Designing a nanobody against Gracilibacillus glutaredoxin

A methionine sits among glutamates on a helix of our target, a glutaredoxin from Gracilibacillus: a greasy side chain in acidic company.

Target sequence: MKSDVTIYTTTMCPVCQMVRQFLTNINVDYNEVNVDFRPIEMMKLIGKTKRLTVPQTNIHGKWVFGFNPEGILQALEQVMEFEEGR

Starting nanobody: QVQLVESGGGLVQAEGSLRLSCLVSGDSSGAIMMGWYRQAPGKQREFVARIFRTGRIRYADSVRGRFTISKDNSKKTLYLQMGSLQPEDTAVYYCRLRSSSSYWGQGTQVTVSS

The predicted pose of the binder on its target:
Amino acid sequence: MKSDVTIYTTTMCPVCQMVRQFLTNINVDYNEVNVDFRPIEMMKLIGKTKRLTVPQTNIHGKWVFGFNPEGILQALEQVMEFEEGR
Amino acid sequence: QVQLVESGGGLVQAEGSLRLSCLVSGDSSGAIMMGWYRQAPGKQREFVARIFRTGRIRYADSVRGRFTISKDNSKKTLYLQMGSLQPEDTAVYYCRLRSSSSYWGQGTQVTVSS
């Protein structure tokens, strides 16, 4: 499993680009799900998070909303700490 | 690619001090965690100390209060200041960097004589 980081985006989304750039700058691989014209994918996302806006970033089951670099780092840290043992 | 090179090991008398260094070369921009591990003869490799990108630090109980982990980003170097050394601290000490991948140094020997 190479990447458990997924960003949910739309095509014209400047904040999504800020998240992409941040993930690239810290050398984190990610999958992208563009929800434009994909109502089933958008409905699944809203059902999980109760949020209507993008970006939404899932990091190993932890959700980060909007552009939030510290939240992304904390989620990654928590995953790594769990994998290393408490 | 990331390469890690430890230095600063050696022979020291009990109650002495030693500072280990780990020089990071290559692209470390994705590092979320760095740390020190050790392996004594006949034992499994064990955690010693780690520092996260957020600045949070963890120590093994056996070294808390005696060892201090730190980093100098300008020198791309991770440090382990070891004080009040005991013969039980004798081991090969390894530097680790964790990003999407895990990188290890080749180790530096620390030997504490009584």
């Amino acid at each position: 499993m190479k990447s458990d980081v997924t960003i949910y985006t739309t095509t014209m989304c400047p904040v999504c680009q800020m998240v992409r750039q941040f993930l690239t700058n810290i050398n984190v691989d990610y999958n992208e799900v563009n929800v434009d014209f994909r109502p089933i994918e958008m409905m699944k996302l809203i059902g999980k998070t109760k949020r209507l806006t993008v970006p939404q970033t899932n990091i190993h089951g932890k959700w980060v909303f909007g552009f939030n670099p510290e939240g992304i780092l904390q989620a990654l840290e928590q995953v790594m700490e769990f994998e290393e043992g408490r | 690619q990331v390469q890690l090179v430890e230095s600063g090991g050696g022979l020291v008398q009990a109650e002495g001090s030693l500072r280990l260094s780990c020089l990071v070369s290559g692209d470390s921009s994705g590092a979320i965690m760095m740390g020190w591990y050790r392996q004594a003869p006949g034992k499994q490799r064990e955690f010693v100390a780690r520092i996260f990108r957020t600045g949070r630090i963890r120590y093994a109980d056996s070294v808390r209060g005696r060892f201090t982990i730190s980093k100098d980003n300008s020198k791309k170097t991770l440090y382990l200041q070891m004080g009040s050394l005991q013969p039980e601290d004798t081991a090969v000490y390894y530097c680790r960097l964790r990003s999407s991948s895990s990188y290890w140094g080749q180790g530096t020997q620390v030997t504490v004589s009584s």

Residues are numbered sequentially along each chain, not by an antibody scheme. All structures and binding outcomes here are computed estimates, and none has been measured.

That methionine is target Met80. The site also includes the target's hydrophobic Ile26, Leu73 and Leu76, its acidic Glu77, Glu81, Glu83 and Glu84, and its loop from Asn27 to Asp29. Each variant makes swaps in the best binder so far, the incumbent.

1. Problem: What would you expect isoleucine 32 to aspartate and phenylalanine 52 to asparagine to do to binding? Solution: Weaken it greatly, by prediction, so the starting design stays. Ile32 in CDR1 rests against target Leu76 and Met80, and Phe52 in CDR2 against target Glu77 and Glu81. The variant yields no reliable pose. Putting a charge against a greasy patch while removing an aromatic surface is plausibly costly.

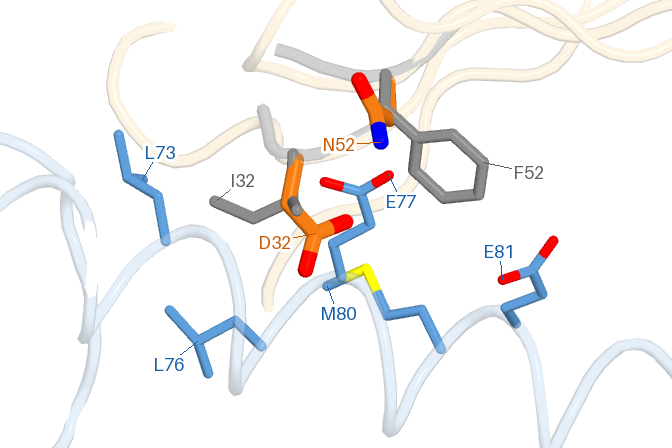
Isoleucine 32 to aspartate and phenylalanine 52 to asparagine, overlaid on the earlier pose, with old side chains gray, new ones orange, and target residues including Leu76, Met80 and Glu81 blue. In every panel, a dashed line is a polar contact in that particular model; a bond that most other predictions lack is treated as absent in the text.

2. Problem: With isoleucine 32 to valine and methionine 33 to glycine, does the binder become less sticky? Solution: Yes, it is predicted to be less sticky, and the pair is dropped. Both swaps shrink CDR1 side chains near target Met80, although binder Met33 only grazes the target. The variant cannot be placed with confidence; perhaps glycine loosens the loop.

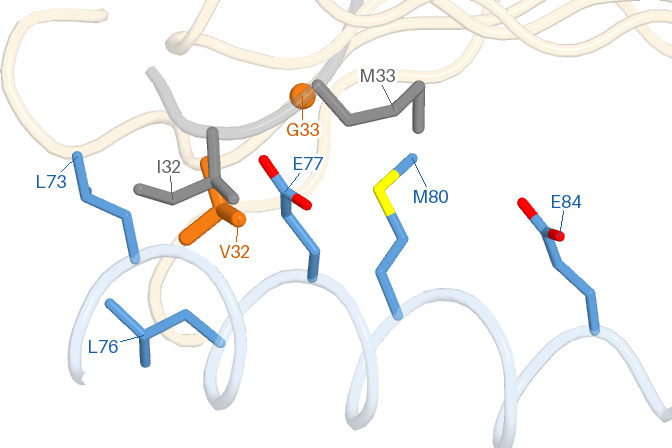
Isoleucine 32 to valine and methionine 33 to glycine, near target Leu76, Met80 and Glu84.

3. Problem: How is binding affected by glycine 30 to asparagine and arginine 53 to leucine? Solution: Very positively, in the prediction, and this becomes the incumbent. Where Gly30 in CDR1 hardly reaches the target, Asn30 hydrogen-bonds to the backbone of target Asn25 and, through its own backbone, to target Asn27. Binder Ser28 also gains a backbone bond to that Asn27. In CDR2, Leu53 keeps arginine's contact with target Leu73, a natural hydrophobic partner. Either swap could supply the gain.

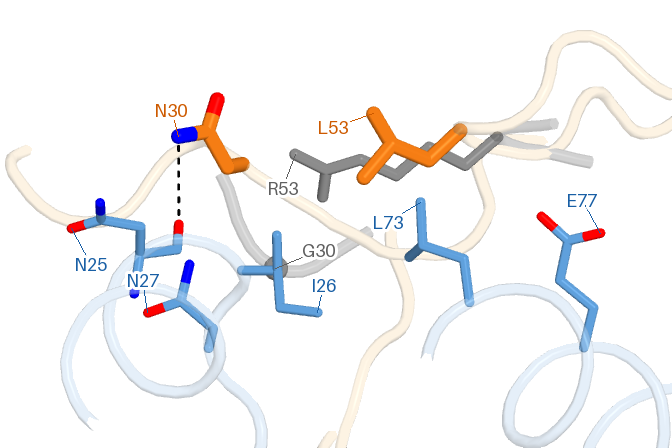
Glycine 30 to asparagine and arginine 53 to leucine, near target Asn25, Asn27 and Leu73.

4. Problem: Would the binder bind better or worse after isoleucine 32 to valine and phenylalanine 52 to tyrosine? Solution: Better, as modelled, and both are carried forward. Val32 gives up target Val28 but still covers target Leu76 and Met80. Tyr52 preserves the ring's packing and adds a hydrogen bond to target Glu81, which may outweigh losses such as binder Arg50's salt bridge to target Glu84. Valine's presence here casts suspicion on the glycine in variant 2.

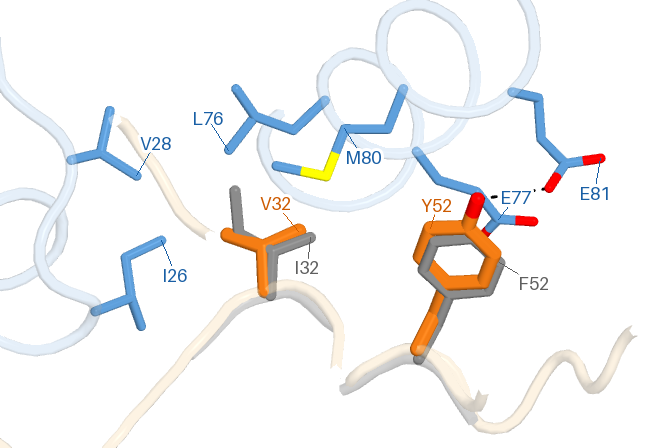
Isoleucine 32 to valine and phenylalanine 52 to tyrosine, near target Leu76, Met80 and Glu81.

5. Problem: Any binding benefit from arginine 56 to proline and serine 100 to leucine? Solution: None. The pair is a large predicted liability and is discarded. Arg56 in CDR2 forms a salt bridge with target Glu77, while Ser100 in CDR3 bonds to the backbone of target Asn27 and Asp29. No dependable pose emerges. Proline may distort CDR2, and leucine has no hydroxyl to offer the target loop.

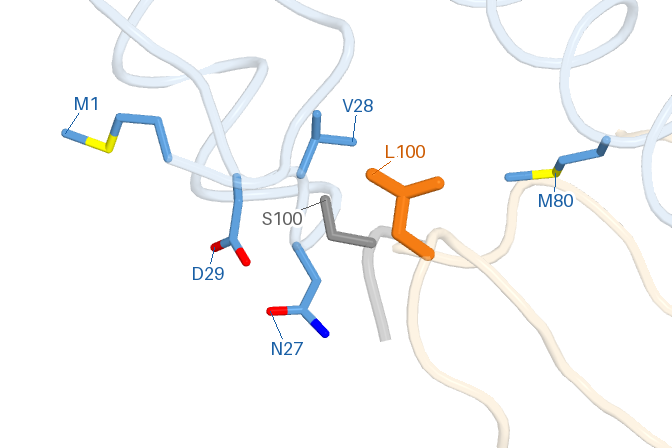
Serine 100 to leucine, beside target Asn27, Val28 and Asp29.

6. Problem: What should threonine 54 to leucine and arginine 56 to asparagine do to binding, if anything? Solution: Probably nothing, the prediction says, so the incumbent stays. In CDR2, Leu54 loses threonine's hydrogen bond to target Glu77 but lies against target Leu73 and Gln74. Asn56 replaces the salt bridge to that Glu77 with a hydrogen bond. A positive charge at 56 therefore seems dispensable, at least alongside Leu54.

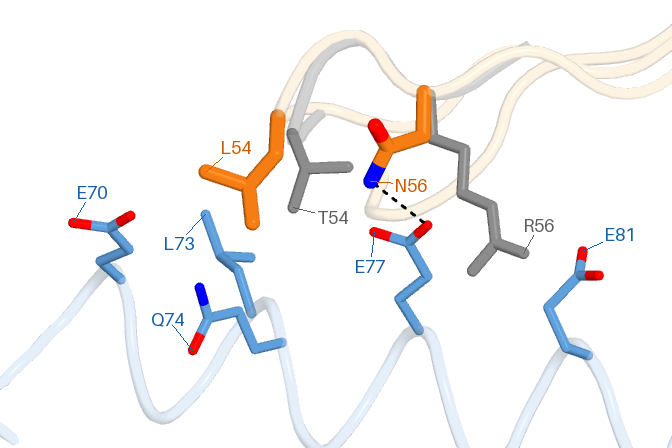
Threonine 54 to leucine and arginine 56 to asparagine, near target Leu73, Gln74 and Glu77.

7. Problem: Do tyrosine 52 to threonine and arginine 58 to phenylalanine make the binder less sticky? Solution: Yes, far less in the model, and neither is kept. Thr52 bonds to target Glu77 but lacks the ring's reach to target Met80 and Glu81. Phe58, also in CDR2, loses the salt bridge to that Glu81 and finds no lasting partner. Losing hold of this glutamate probably contributes.

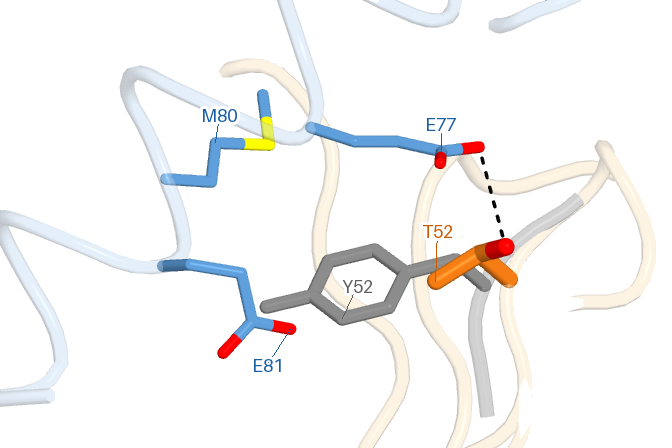
Tyrosine 52 to threonine, beside target Glu77, Met80 and Glu81.

8. Problem: Is binding helped or hurt by leucine 53 to glutamate and tyrosine 59 to arginine? Solution: Badly hurt, as computed, so the incumbent holds. Binder Leu53 nestles against target Ile26 and Leu73, whereas binder Tyr59 merely brushes target Arg86. With no trustworthy pose we can only infer that a carboxylate suits the hydrophobic patch poorly, and that the arginines may repel each other.

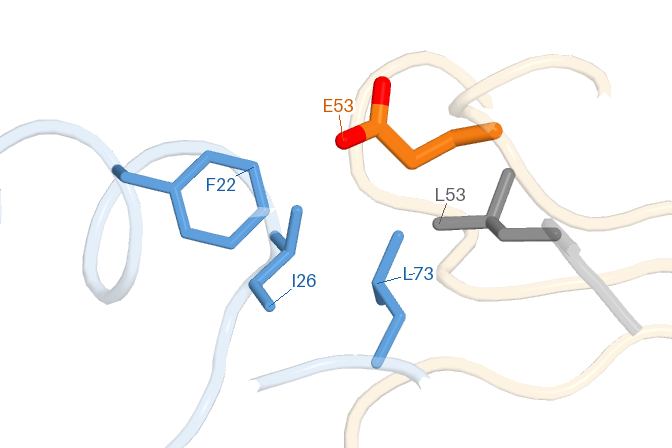
Leucine 53 to glutamate, near target Phe22, Ile26 and Leu73.

9. Problem: Better or worse binding after arginine 50 to serine and arginine 56 to isoleucine? Solution: Worse, by prediction, and both arginines stay. Ser50 in CDR2 hydrogen-bonds to target Glu84 and Ile56 leans on target Glu77, but the salt bridges to target Glu81 and Glu77 vanish. Binder Tyr37 and Arg96 also lose their bonds to target Glu84. Since variant 6 tolerates a neutral residue at 56, position 50 is the likelier cause.

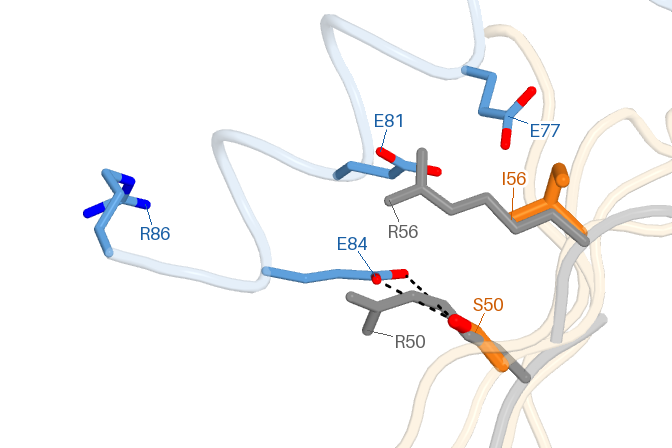
Arginine 50 to serine and arginine 56 to isoleucine, near target Glu77, Glu81 and Glu84.

10. Problem: Is anything gained from arginine 98 to glutamate and serine 99 to tyrosine, both in CDR3? Solution: No, predicted binding falls sharply, and the variant is set aside. Tyr99 finds new packing, including on target Val5, Leu76 and Val79. However, Glu98 loses the salt bridges to target Glu83 and Glu84, and binder Asn30 loses its hydrogen bonds. The extra packing apparently cannot pay for these losses and an acid placed near acids.

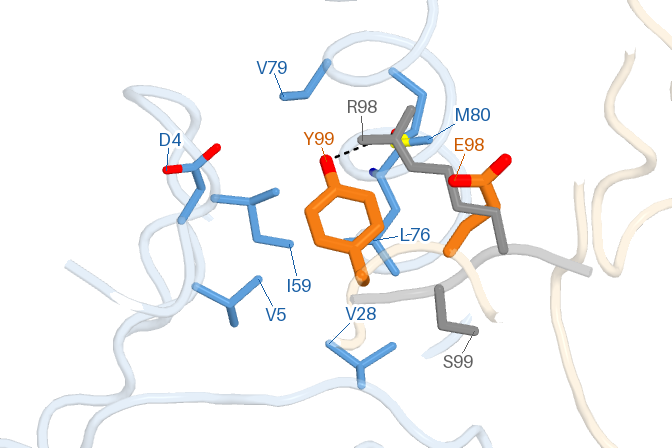
Arginine 98 to glutamate and serine 99 to tyrosine, with target Val5, Leu76, Val79 and Met80.

11. Problem: What do you expect from threonine 54 to arginine and serine 100 to isoleucine? Solution: Weaker predicted binding, so neither is adopted. Arg54 forms salt bridges with target Glu70 and Glu77, but binder Arg56 lets go of the latter, as though the arginines compete. Ile100 touches target Val28 without serine's hydrogen bonds to that loop, another possible cost.

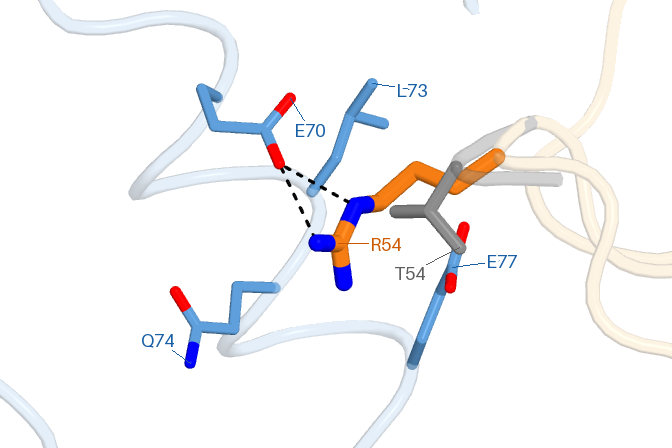
Threonine 54 to arginine, beside target Glu70, Leu73, Gln74 and Glu77.

12. Problem: With arginine 56 to tyrosine and serine 99 to leucine, does the binder lose its grip? Solution: Yes, a much weaker grip is predicted, and the incumbent remains. Binder Arg56 pairs with target Glu77, and binder Ser99 bonds to the backbone of target Ile26. The variant's placement is uncertain, but as in variant 10, a bulky replacement for Ser99 may disturb a close polar fit.

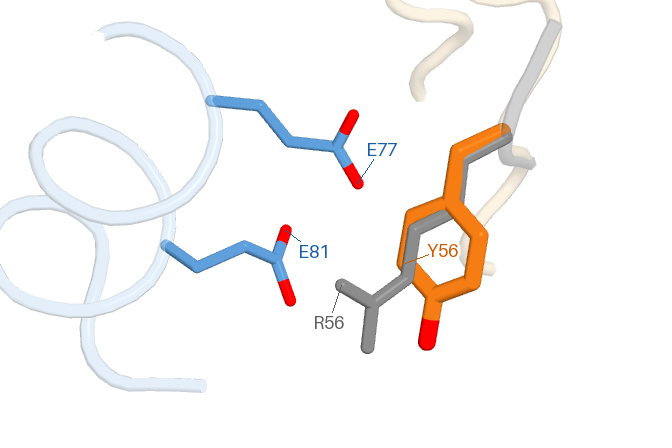
Arginine 56 to tyrosine, overlaid on the earlier pose near target Glu77 and Glu81.

13. Problem: How does binding respond to serine 28 to aspartate and arginine 58 to tyrosine? Solution: Positively, as modelled, giving a new incumbent. Asp28 in CDR1 keeps the backbone bond to target Asn27. Tyr58 trades a salt bridge to target Glu81 for packing on target Glu77 and Glu81 and a hydrogen bond to the former. Binder Arg50 regains its bridge to target Glu84. The contacts point toward tyrosine, though neither swap is tested alone.

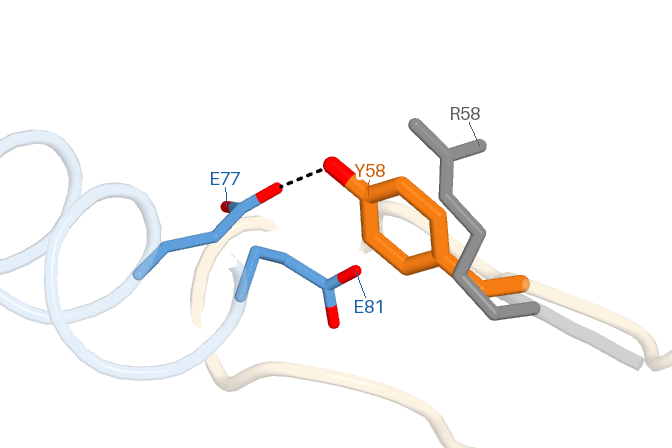
Arginine 58 to tyrosine, beside target Glu77 and Glu81.

14. Problem: Would valine 32 to tryptophan and tyrosine 52 to leucine leave binding better or worse? Solution: Far worse, by prediction, so both are rejected. Val32 fits against target Ile26, Leu76 and Met80, where tryptophan may be too large. Leucine cannot reproduce Tyr52's hydrogen bond to target Glu81. There is no convincing pose to check either idea against.

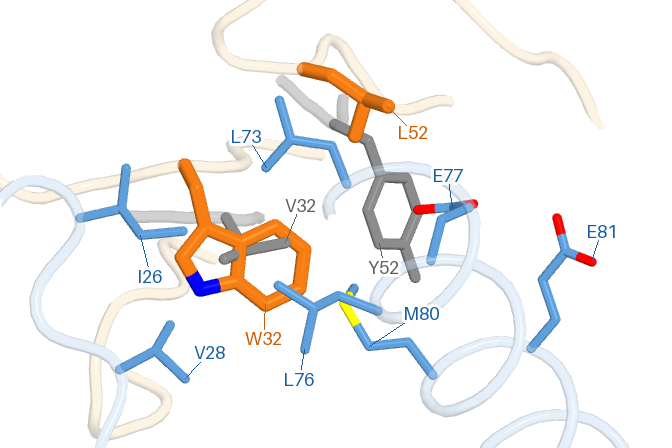
Valine 32 to tryptophan and tyrosine 52 to leucine, near target Ile26, Leu76, Met80 and Glu81.

15. Problem: Any benefit from arginine 56 to lysine and serine 100 to tryptophan? Solution: None. The computed penalty is large, and the incumbent stands. Lys56 touches target Glu77 without a salt bridge. Trp100 keeps the backbone bond to target Asn27, bonds to target Asp29 and reaches target Lys2. These contacts do not readily explain so large a drop.

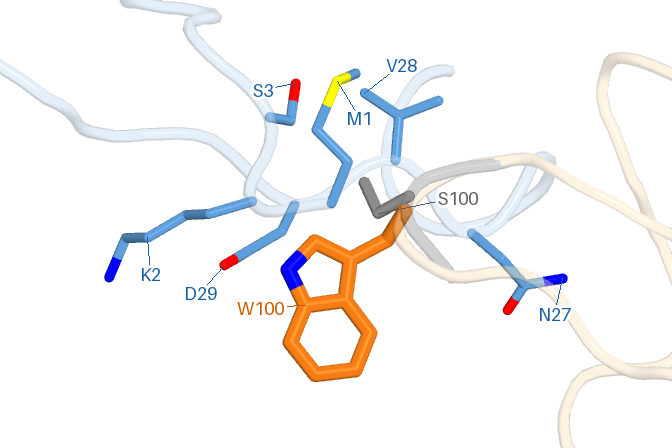
Serine 100 to tryptophan, near target Lys2, Asn27 and Asp29.

16. Problem: What might tyrosine 58 to asparagine and arginine 98 to valine do to binding strength? Solution: Reduce it greatly, the model suggests, and neither is retained. Asparagine lacks the ring that lies on target Glu77 and Glu81, and valine lacks the charge that pairs with target Glu83 and Glu84. Either loss could matter, and the variant has no well-defined pose.

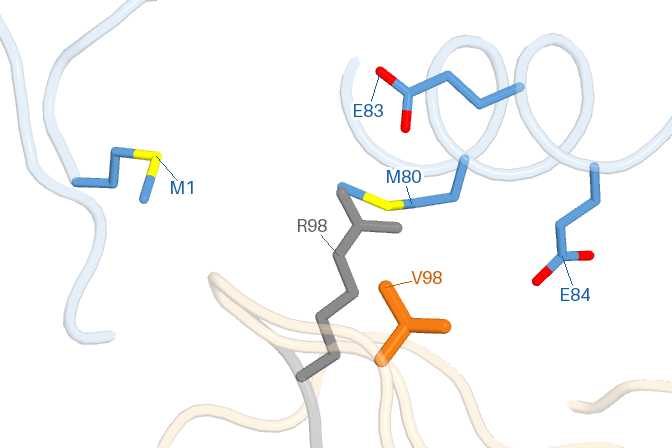
Arginine 98 to valine, near target Met80, Glu83 and Glu84.

17. Problem: Is the binder less sticky with tyrosine 58 to arginine and arginine 96 to histidine? Solution: Yes, much less by prediction, so the incumbent continues. Arg58 recovers its bridge to target Glu81, but His96 in CDR3 scarcely reaches target Glu84, Arg96's salt-bridge partner. Binder Arg50 also loses its bridges to these glutamates, suggesting that the charged network is interdependent.

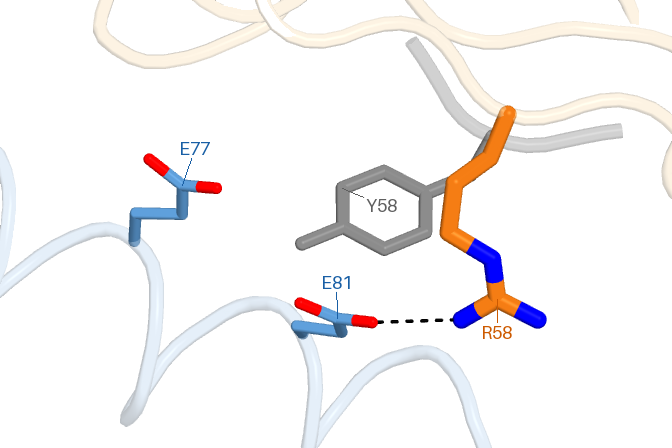
Tyrosine 58 to arginine, beside target Glu77 and Glu81.

18. Problem: How is binding affected by tyrosine 52 to arginine and arginine 98 to phenylalanine? Solution: Very negatively, as computed, and the pair is dropped. Both original residues touch target Met80, with Tyr52 bonding to target Glu81 and Arg98 to target Glu83 and Glu84. No reliable pose results. Net charge is unchanged, so the placement of ring and charge appears to matter.

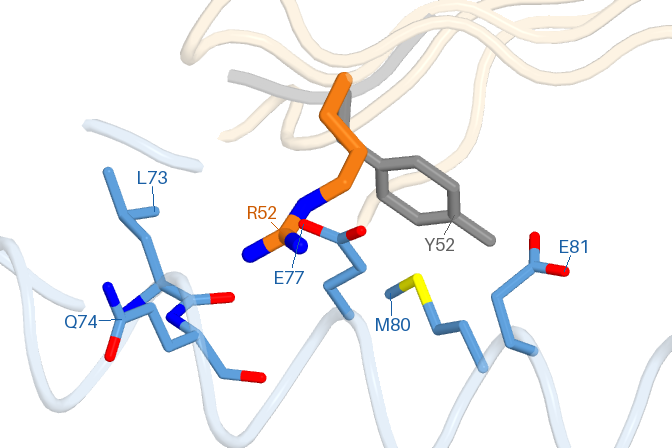
Tyrosine 52 to arginine, overlaid on the earlier pose near target Glu77, Met80 and Glu81.

19. Problem: Would the binder do better or worse with methionine 33 to isoleucine and arginine 98 to isoleucine? Solution: Far worse, in the prediction, leaving the incumbent in place. The variant cannot be positioned confidently. Since binder Met33 only skims the target, losing Arg98's salt bridges is the likelier cause, consistent with the other swaps at 98.

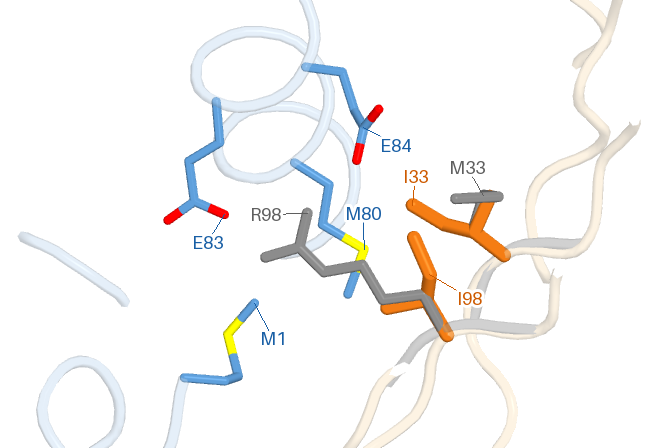
Methionine 33 to isoleucine and arginine 98 to isoleucine, overlaid on the earlier pose near target Met80, Glu83 and Glu84.

The best design is variant 13, which has a confidently modelled interface and is predicted to bind far better than the start. It carries Asp28, Asn30, Val32, Tyr52, Leu53 and Tyr58.

Final nanobody: QVQLVESGGGLVQAEGSLRLSCLVSGDDSNAVMMGWYRQAPGKQREFVARIYLTGRIYYADSVRGRFTISKDNSKKTLYLQMGSLQPEDTAVYYCRLRSSSSYWGQGTQVTVSS

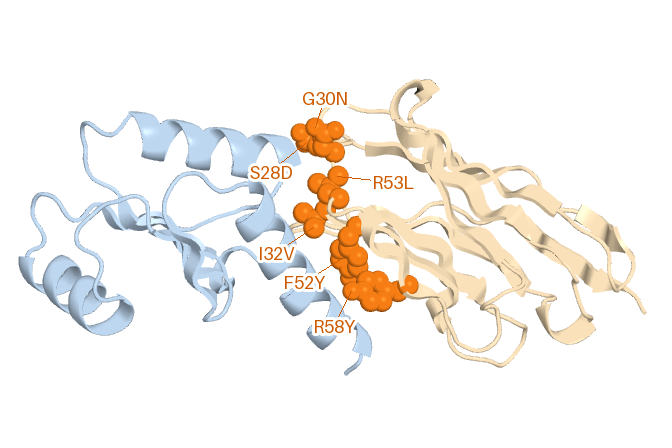
The final complex, with the target pale blue, the binder pale orange and side chains that differ from the start as orange spheres.

What, then, does this target want? On its hydrophobic patch of Ile26, Leu73, Leu76 and Met80, the predictions favor modest aliphatic side chains, namely binder Val32 and Leu53. Along target Glu77 and Glu81, they favor tyrosines at binder positions 52 and 58, whose rings can cover a glutamate's carbon stem while their hydroxyls bond to its tip. Facing target Glu81, Glu83 and Glu84, they favor binder arginines at 50, 96 and 98, supported by framework Tyr37. Beside target Asn25 to Asp29, they favor small hydrogen-bonding residues: binder Asn30, Ser99 and Ser100.

Binder positions 54 and 56 allow some latitude. Otherwise, the predictions discourage acids at 32, 53 or 98, bulk at 32, 99 or 100, and trading away salt bridges to target Glu83 and Glu84 for extra packing. Because every variant pairs its swaps, each of these preferences remains an inference.